# Side-chain recognition between a nanobody and a PemK/MazF toxin

A surface that mixes nonpolar side chains, exposed backbone and charged groups poses a problem of balance. A binder must cover the greasy parts, replace the water it strips from polar groups and accommodate the charges, all in one pose. The site studied here was such a surface, on a PemK/MazF family toxin from a type II toxin-antitoxin system of Acidocella, and the binder was a nanobody. Every structure and binding effect described here was predicted by computation, not measured.

Target sequence: MGFKRWDIVRIPYPAGEKPAREHRPALVIVAGEIFKNHGLLWVLMITSVKNRGWPGDIEVGDMMAAGLGVPSVVRTAKMMTVEGREAEVIGALLGAARRQVSEQVFANMGLTGVTGPAG

Starting nanobody: EVQLLESGGGEVQPGGSLRLSCAASGFTISDYFMSWYRQAPGKQREWVSTIIPDGLTFYAESVKGRFTISRDNAKNTLYLQMSSLRAEDTAVYYCAKILDPDESRIFPDNLYWGQGTLVTVKP

Backbone model:
Amino acid sequence: MGFKRWDIVRIPYPAGEKPAREHRPALVIVAGEIFKNHGLLWVLMITSVKNRGWPGDIEVGDMMAAGLGVPSVVRTAKMMTVEGREAEVIGALLGAARRQVSEQVFANMGLTGVTGPAG
Amino acid sequence: EVQLLESGGGEVQPGGSLRLSCAASGFTISDYFMSWYRQAPGKQREWVSTIIPDGLTFYAESVKGRFTISRDNAKNTLYLQMSSLRAEDTAVYYCAKILDPDESRIFPDNLYWGQGTLVTVKP
């Protein structure tokens, strides 16, 4: 089972929030060596537009390609580490949203003067 | 029993208008995310518009400014007012209900579909 940046995955809710049988979507922002060496993914949480309005939220755009059934945003302020064995790929983030997320993540990390991969 | 019955499809000239209806039974539409999807011949089903319980509306970029989703809670009916129609809007249009408002936002799980109504925009 492999994962790539920009994969949209389903993951269980964090402990104490909802029953473990329930799942939520998230965007893979880091896999590669973190996954190969540790079985871990770094993800950004995704929520419906009902909850929108946080600074740094990025609209998904093509929600069908992302595997989502409702209008949604990537909440770039909510980065989490998850176990890859608990994640399942349901789609991918496409289009201009990739650059918007990358730029916002760099800004959140204080790395706006450092050139990183686009995409 | 949950039922979604679409109507209002037909043939129309470019630039014309149509109003689609989706009569719902077996549930209260104002309690759920309700959506319109469409499927053109030989293409995948694509999202068009959604209205959520608090009344906010959302649209695919390709239809913004031309289509309006609404509902009549007394009639338990969802609508799609389509205007400035183009040939690329030709498709079967489907009404859809999110099955559990607290559940997964993941397509195609948790969706219940109507039978669809055909809209044809002549070239």

Residues are numbered sequentially along each chain, without an antibody numbering scheme. Each round altered the working design, meaning the best variant so far, and was judged against it.

## 1. Arginine 105 to glycine and proline 108 to leucine

Both swaps lay in CDR3, the nanobody's third binding loop. Arg105 had rested against the target's Ser48 and Val70 and shared a backbone hydrogen bond with Gly69, while Pro108 had made no lasting contact. Predicted binding was far stronger, and the variant became the working design.

The pose shifted, and Gly105 had no steady partner. Leu108 settled against the target's Met64, Gly67, Leu68 and Gly69, bonding backbone to backbone with Gly67. Elsewhere, the binder's Asp102 formed a salt bridge with target Lys18, and its Glu103 a hydrogen bond to target Thr47. Leucine probably buried nonpolar surface, and glycine may have let the loop rearrange, but this round could not separate their effects.

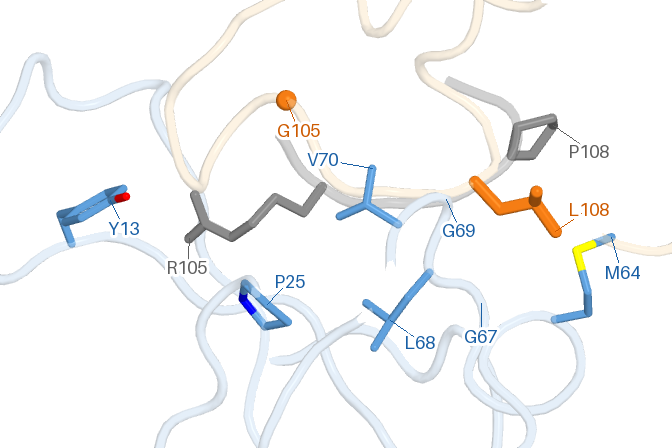
Arginine 105 to glycine and proline 108 to leucine, with old side chains gray, new ones orange, and target residues including Met64, Gly67, Leu68 and Gly69 blue. These views use one predicted model apiece and draw its polar contacts as dashes; the discussion ignores those that don't recur across predictions.

## 2. Isoleucine 52 to tyrosine and isoleucine 106 to tyrosine

Ile52, in CDR2, had touched the target's Lys50. Ile106, in CDR3, had lain against the target's Pro25, Leu68 and Val70, with a backbone hydrogen bond to Gly69. The double variant was predicted to bind worse and was set aside.

Tyr52 added target Ser48, while Tyr106 exchanged target Leu68 for Thr47 and Ser48. The binder's Phe33 and Thr50 both lost contacts, suggesting that the larger rings displaced their neighbours, although neither swap could be blamed alone.

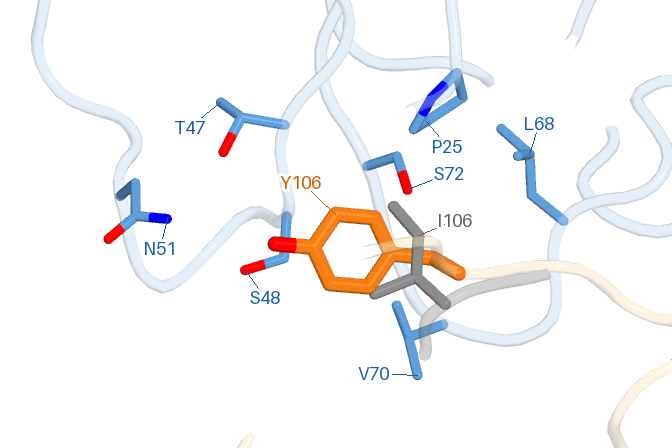
Isoleucine 106 to tyrosine, near the target's Pro25, Thr47, Ser48, Leu68 and Val70.

## 3. Phenylalanine 107 to arginine

Phe107, in CDR3, had covered a patch formed by the target's Arg10, His23, Arg24, Pro25 and Ile90. With arginine there, predicted affinity fell, so phenylalanine stayed.

Arg107 reached most of the same patch and hydrogen-bonded to the backbone of target His23, but it put a positive charge beside target Arg10. Repulsion and the loss of the aromatic face plausibly outweighed the new bond.

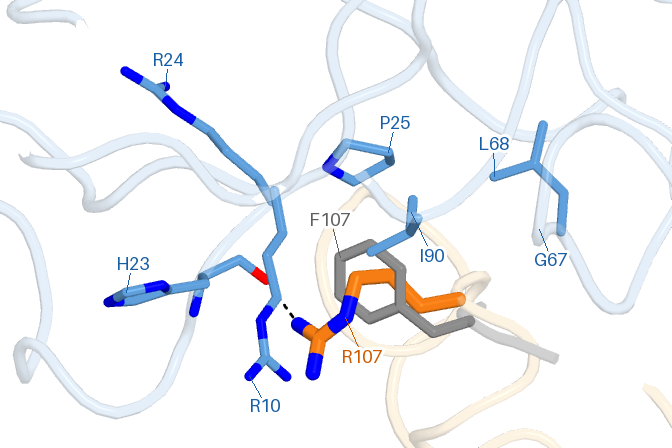
Phenylalanine 107 to arginine, beside the target's Arg10, His23, Arg24, Pro25 and Ile90.

## 4. Leucine 108 to serine

Leu108 had sat against the target's helical Met64 and the loop from Gly67 to Gly69. Computed binding went down sharply with serine, and the swap was dropped.

Ser108 held no steady contact, the backbone bond to target Gly67 vanished, and the nanobody shifted. Serine could in principle make the same backbone bond, so the leucine side chain had probably been holding this stretch in place.

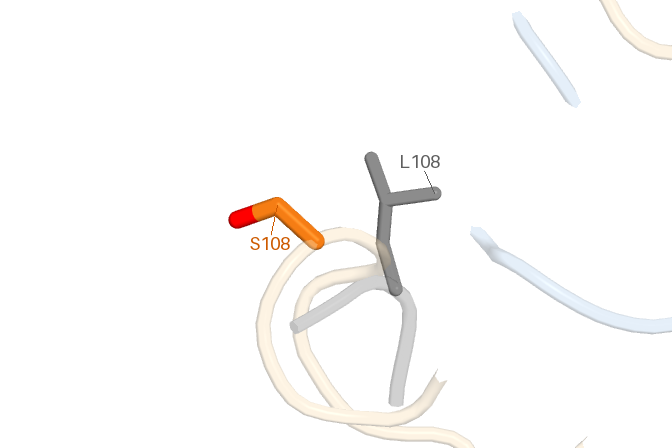
Leucine 108 to serine, with the earlier binder laid onto the new pose.

## 5. Aspartate 109 to tryptophan

Asp109, in CDR3, had formed a salt bridge with the target's Arg10. Predicted binding was essentially unchanged, and the working design kept its aspartate.

Trp109 lay against the target's Arg10 and Ile90, while some contacts elsewhere lapsed. An arginine can pair with either a carboxylate or an aromatic ring, and here the trade appeared roughly even.

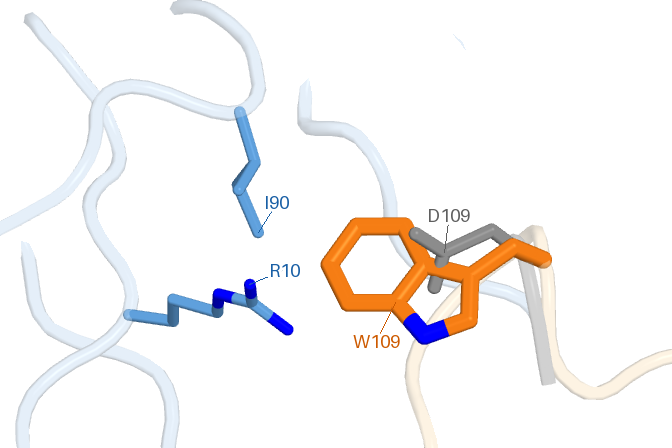
Aspartate 109 to tryptophan, with the target's Arg10 and Ile90.

## 6. Serine 104 to tyrosine

Ser104, in CDR3, had only grazed the target's Tyr13, Glu22 and His23. Predicted affinity held about level, and the swap was not adopted.

Tyr104 leaned on the target's Tyr13, Lys18 and Arg24, while the binder's Glu103 lost its packing against target Thr47. That loss may have offset the gain, or the added contacts may have been worth little.

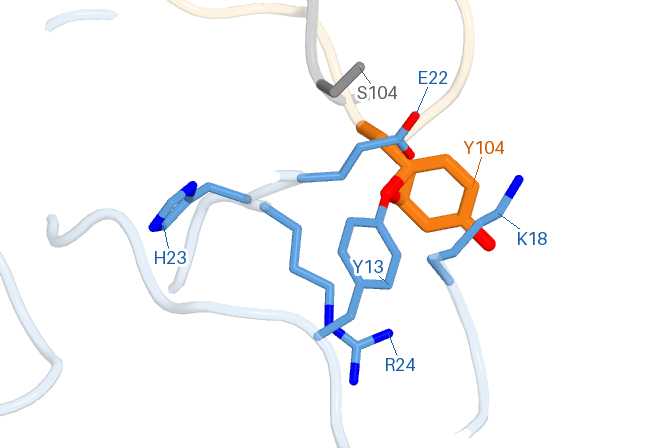
Serine 104 to tyrosine, among the target's Tyr13, Lys18, Glu22, His23 and Arg24.

## 7. Leucine 108 to threonine

Threonine replaced the leucine that spanned the target's Met64, Gly67, Leu68 and Gly69. This variant was predicted to bind far more weakly and was discarded.

Like serine, Thr108 found no stable partner. Shorter than leucine, polar and branched next to the backbone, it was probably unable to cover the same surface.

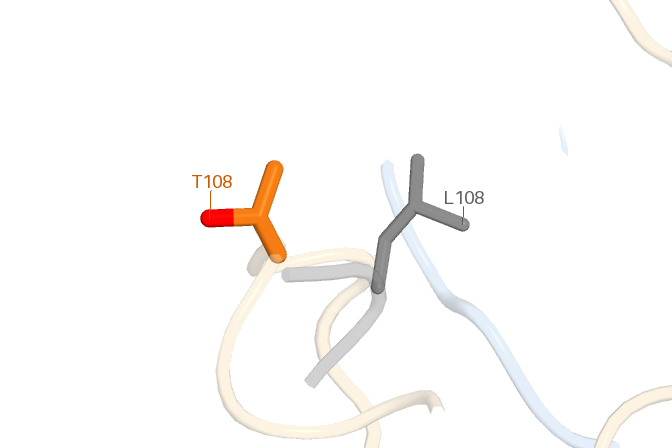
Leucine 108 to threonine, with the earlier binder superimposed on the new pose.

## 8. Serine 104 to asparagine and leucine 108 to tryptophan

Ser104 had brushed the target's Tyr13, Glu22 and His23, and Leu108 had covered target Met64 and the adjoining loop. Predicted binding was weaker, and neither swap was retained.

Asn104 hydrogen-bonded to the backbone of target His23. Trp108 kept the target's Met64 and Gly67, including the backbone bond, but lost Leu68 and Gly69. A large nonpolar residue thus seemed to do part of leucine's job, though the paired swap left its own effect uncertain.

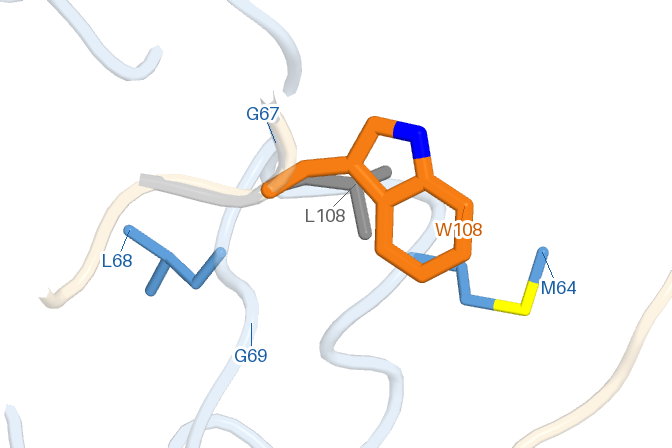
Leucine 108 to tryptophan, with the target's Met64, Gly67, Leu68 and Gly69.

## 9. Leucine 111 to phenylalanine

Leu111, late in CDR3, had rested on the target's Gly69. Computed binding went down, and leucine remained.

Phe111 touched the same glycine and nothing new, while other contacts disappeared, including that of the binder's Trp47 with target Met64. The rigid ring may have disturbed the surrounding fit.

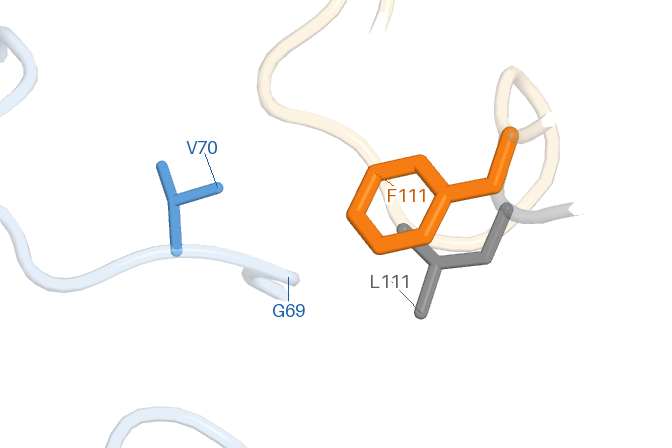
Leucine 111 to phenylalanine, next to the target's Gly69 and Val70.

## 10. Glutamate 103 to aspartate and leucine 108 to glycine

Glu103, in CDR3, had touched and hydrogen-bonded to target Thr47, while Leu108 had occupied its site beside target Met64. Predicted affinity fell steeply, leaving the working design as it was.

In the shifted pose, Asp103 only skimmed the target's Arg21 and Val70, Gly108 was disengaged, and the binder's Ile106 lost its backbone bond to target Gly69. Rounds 4 and 7 suggested that losing leucine could account for this, although the shorter acid may have contributed.

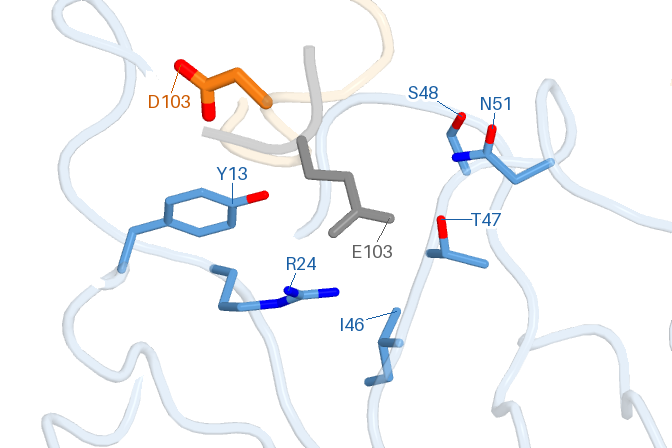
Glutamate 103 to aspartate, near target residues including Ile46, Thr47 and Ser48.

## 11. Leucine 56 to alanine

Leu56, in CDR2, had made only glancing contact with the target's Arg52. The alanine variant was predicted to bind better and became the working design.

Ala56 was just as marginal. The binder's Asp100 no longer sat close to the like-charged target Glu22, but that had also happened in rounds that brought no gain. The contacts did not clearly explain the improvement.

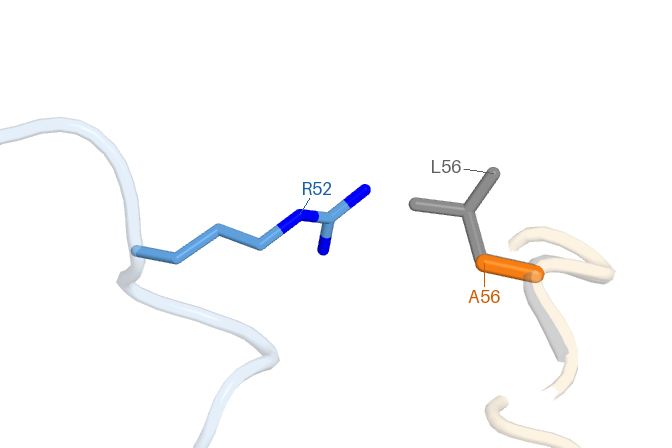
Leucine 56 to alanine, beside the target's Arg52.

## 12. Aspartate 102 to tyrosine

Asp102, in CDR3, had paired with the target's Lys18 while lying near its negatively charged Glu22. Computed binding stayed about the same, and the swap was not carried forward.

Tyr102 made no persistent contact. Removing the charge took away both an attraction and a repulsion, which may have roughly cancelled.

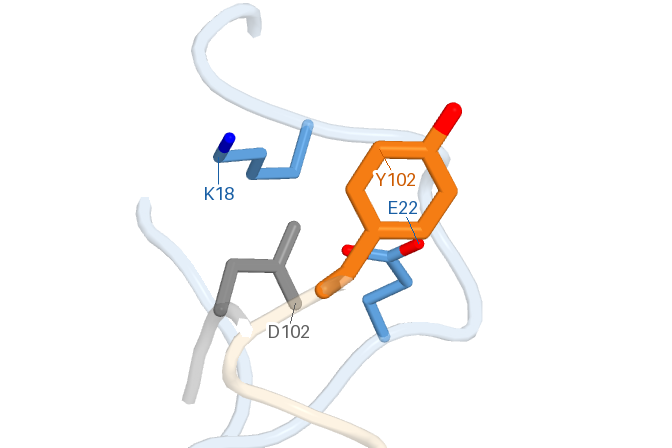
Aspartate 102 to tyrosine, with the target's Lys18 and Glu22.

## 13. Leucine 108 to glycine and aspartate 109 to serine

Leu108 had engaged target Met64 and the neighbouring loop, and Asp109 had paired with target Arg10. Predicted binding was much weaker, and both swaps were rejected.

Neither new residue kept hold of the target. The pose moved, and the binder's Phe107 now met the target's Met64 and Gly69. Since the salt bridge had been replaceable in round 5, albeit by a residue that made its own contacts, the missing leucine was the likelier cause.

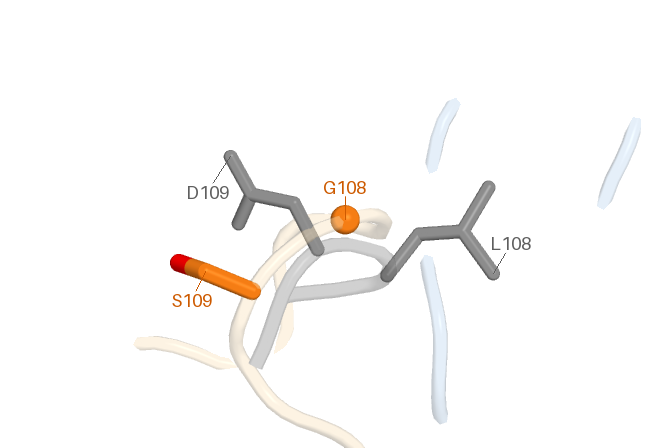
Leucine 108 to glycine and aspartate 109 to serine, with the earlier binder overlaid on the new pose.

## 14. Phenylalanine 107 to tryptophan

The ring of Phe107 had lain across the target's Arg10, His23, Arg24, Pro25 and Ile90. The tryptophan variant was predicted to bind more weakly and was not kept.

Trp107 touched the very same residues, so the contacts offered no explanation. The larger ring may simply have fitted less comfortably.

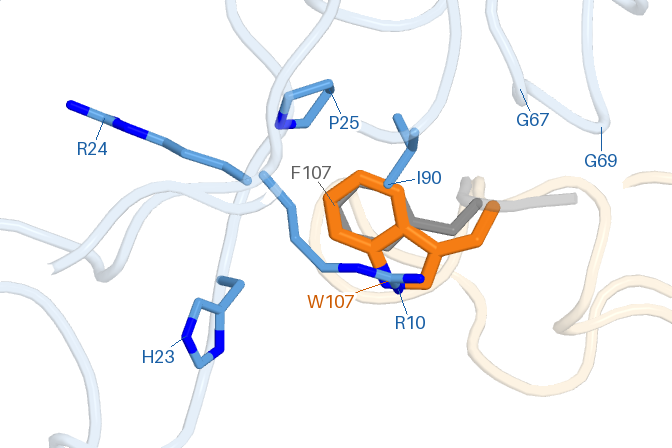
Phenylalanine 107 to tryptophan, among the target's Arg10, His23, Arg24, Pro25 and Ile90.

## 15. Isoleucine 98 to leucine

Ile98, at the base of CDR3, had pressed against the target's Val70. Predicted affinity rose, and leucine joined the working design.

Leu98 still met that valine, while the binder's Ser104 gained packing against target Tyr13, and its Ile106 against target Thr47. Moving the side-chain branch one carbon outward may have let the loop seat better.

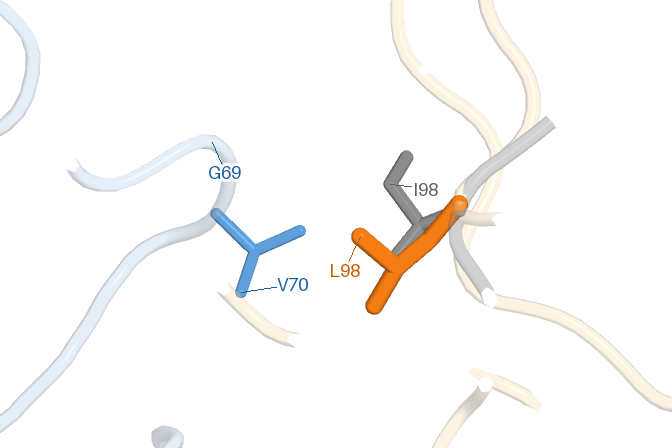
Isoleucine 98 to leucine, with the target's Gly69 and Val70.

## 16. Phenylalanine 107 to alanine

Alanine replaced the ring that covered the target patch around Arg10, Pro25 and Ile90. The variant was predicted to bind far worse and was abandoned.

Ala107 made only faint contacts, and none with the target's His23, Arg24 or Pro25. A methyl group presumably left bare a surface that even arginine and tryptophan had largely covered.

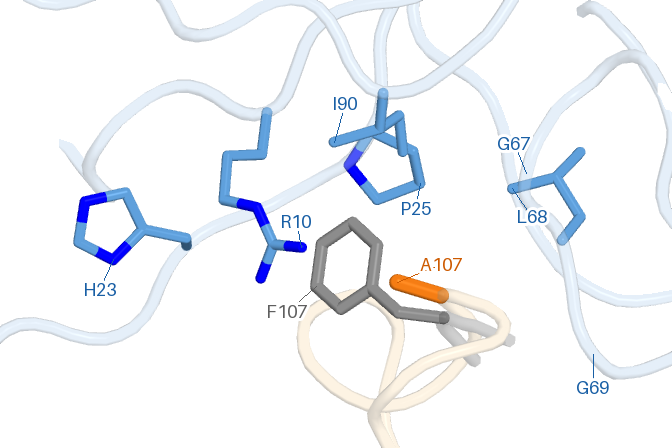
Phenylalanine 107 to alanine, near target residues including Arg10, His23, Pro25 and Ile90.

## 17. Serine 35 to histidine

Ser35, in CDR1, had scarcely reached the target's Gly69. With histidine, computed binding went down, so serine was retained.

His35 gained contact with target Val70. The binder's Phe33, Leu98 and Ile106 already surrounded that valine, so a bulky polar ring may have cost more in crowding and lost hydration than it returned.

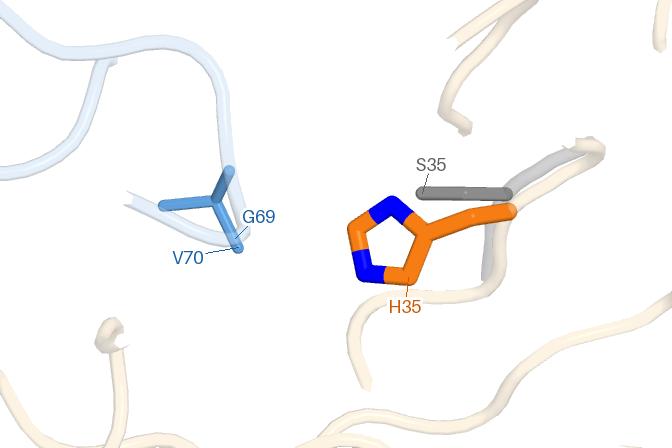
Serine 35 to histidine, beside the target's Gly69 and Val70.

## What this target wants from a binder

The best design overall came from round 15. It carried Ala56, Leu98, Gly105 and Leu108, had a confidently modelled interface, and was predicted to bind far more tightly than the start.

Final nanobody: EVQLLESGGGEVQPGGSLRLSCAASGFTISDYFMSWYRQAPGKQREWVSTIIPDGATFYAESVKGRFTISRDNAKNTLYLQMSSLRAEDTAVYYCAKLLDPDESGIFLDNLYWGQGTLVTVKP

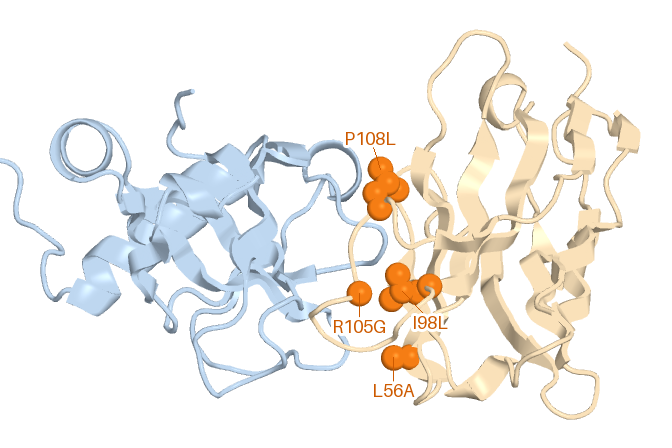
The whole final complex, with the target pale blue, the binder pale orange, and side chains that differ from the start as orange spheres.

The predictions favored a nonpolar run in CDR3. Leu108 covered target Met64 and the adjoining loop, Phe107 covered the target's strand residues around Pro25, and the backbones of Ile106 and Leu108 bonded to the target's Gly69 and Gly67, respectively. Position 108 called for leucine's nonpolar reach, and position 107 for an aromatic ring of moderate size. The binder's Tyr37, Trp47 and Phe58 extended the interface over the target's Met63, Met64 and Pro71, but were never varied.

Around this core, the predictions preferred leucine at binder position 98 and alanine at 56, while glycine at 105 was tested only alongside Leu108. Positions 102, 104 and 109 each tolerated an aromatic residue without benefit. The choices to avoid were small or polar residues at 108, alanine, arginine or tryptophan at 107, added bulk at 35 or 111, and paired tyrosines at 52 and 106. On this surface, predicted binding appeared to depend more on side-chain fit than on added contact.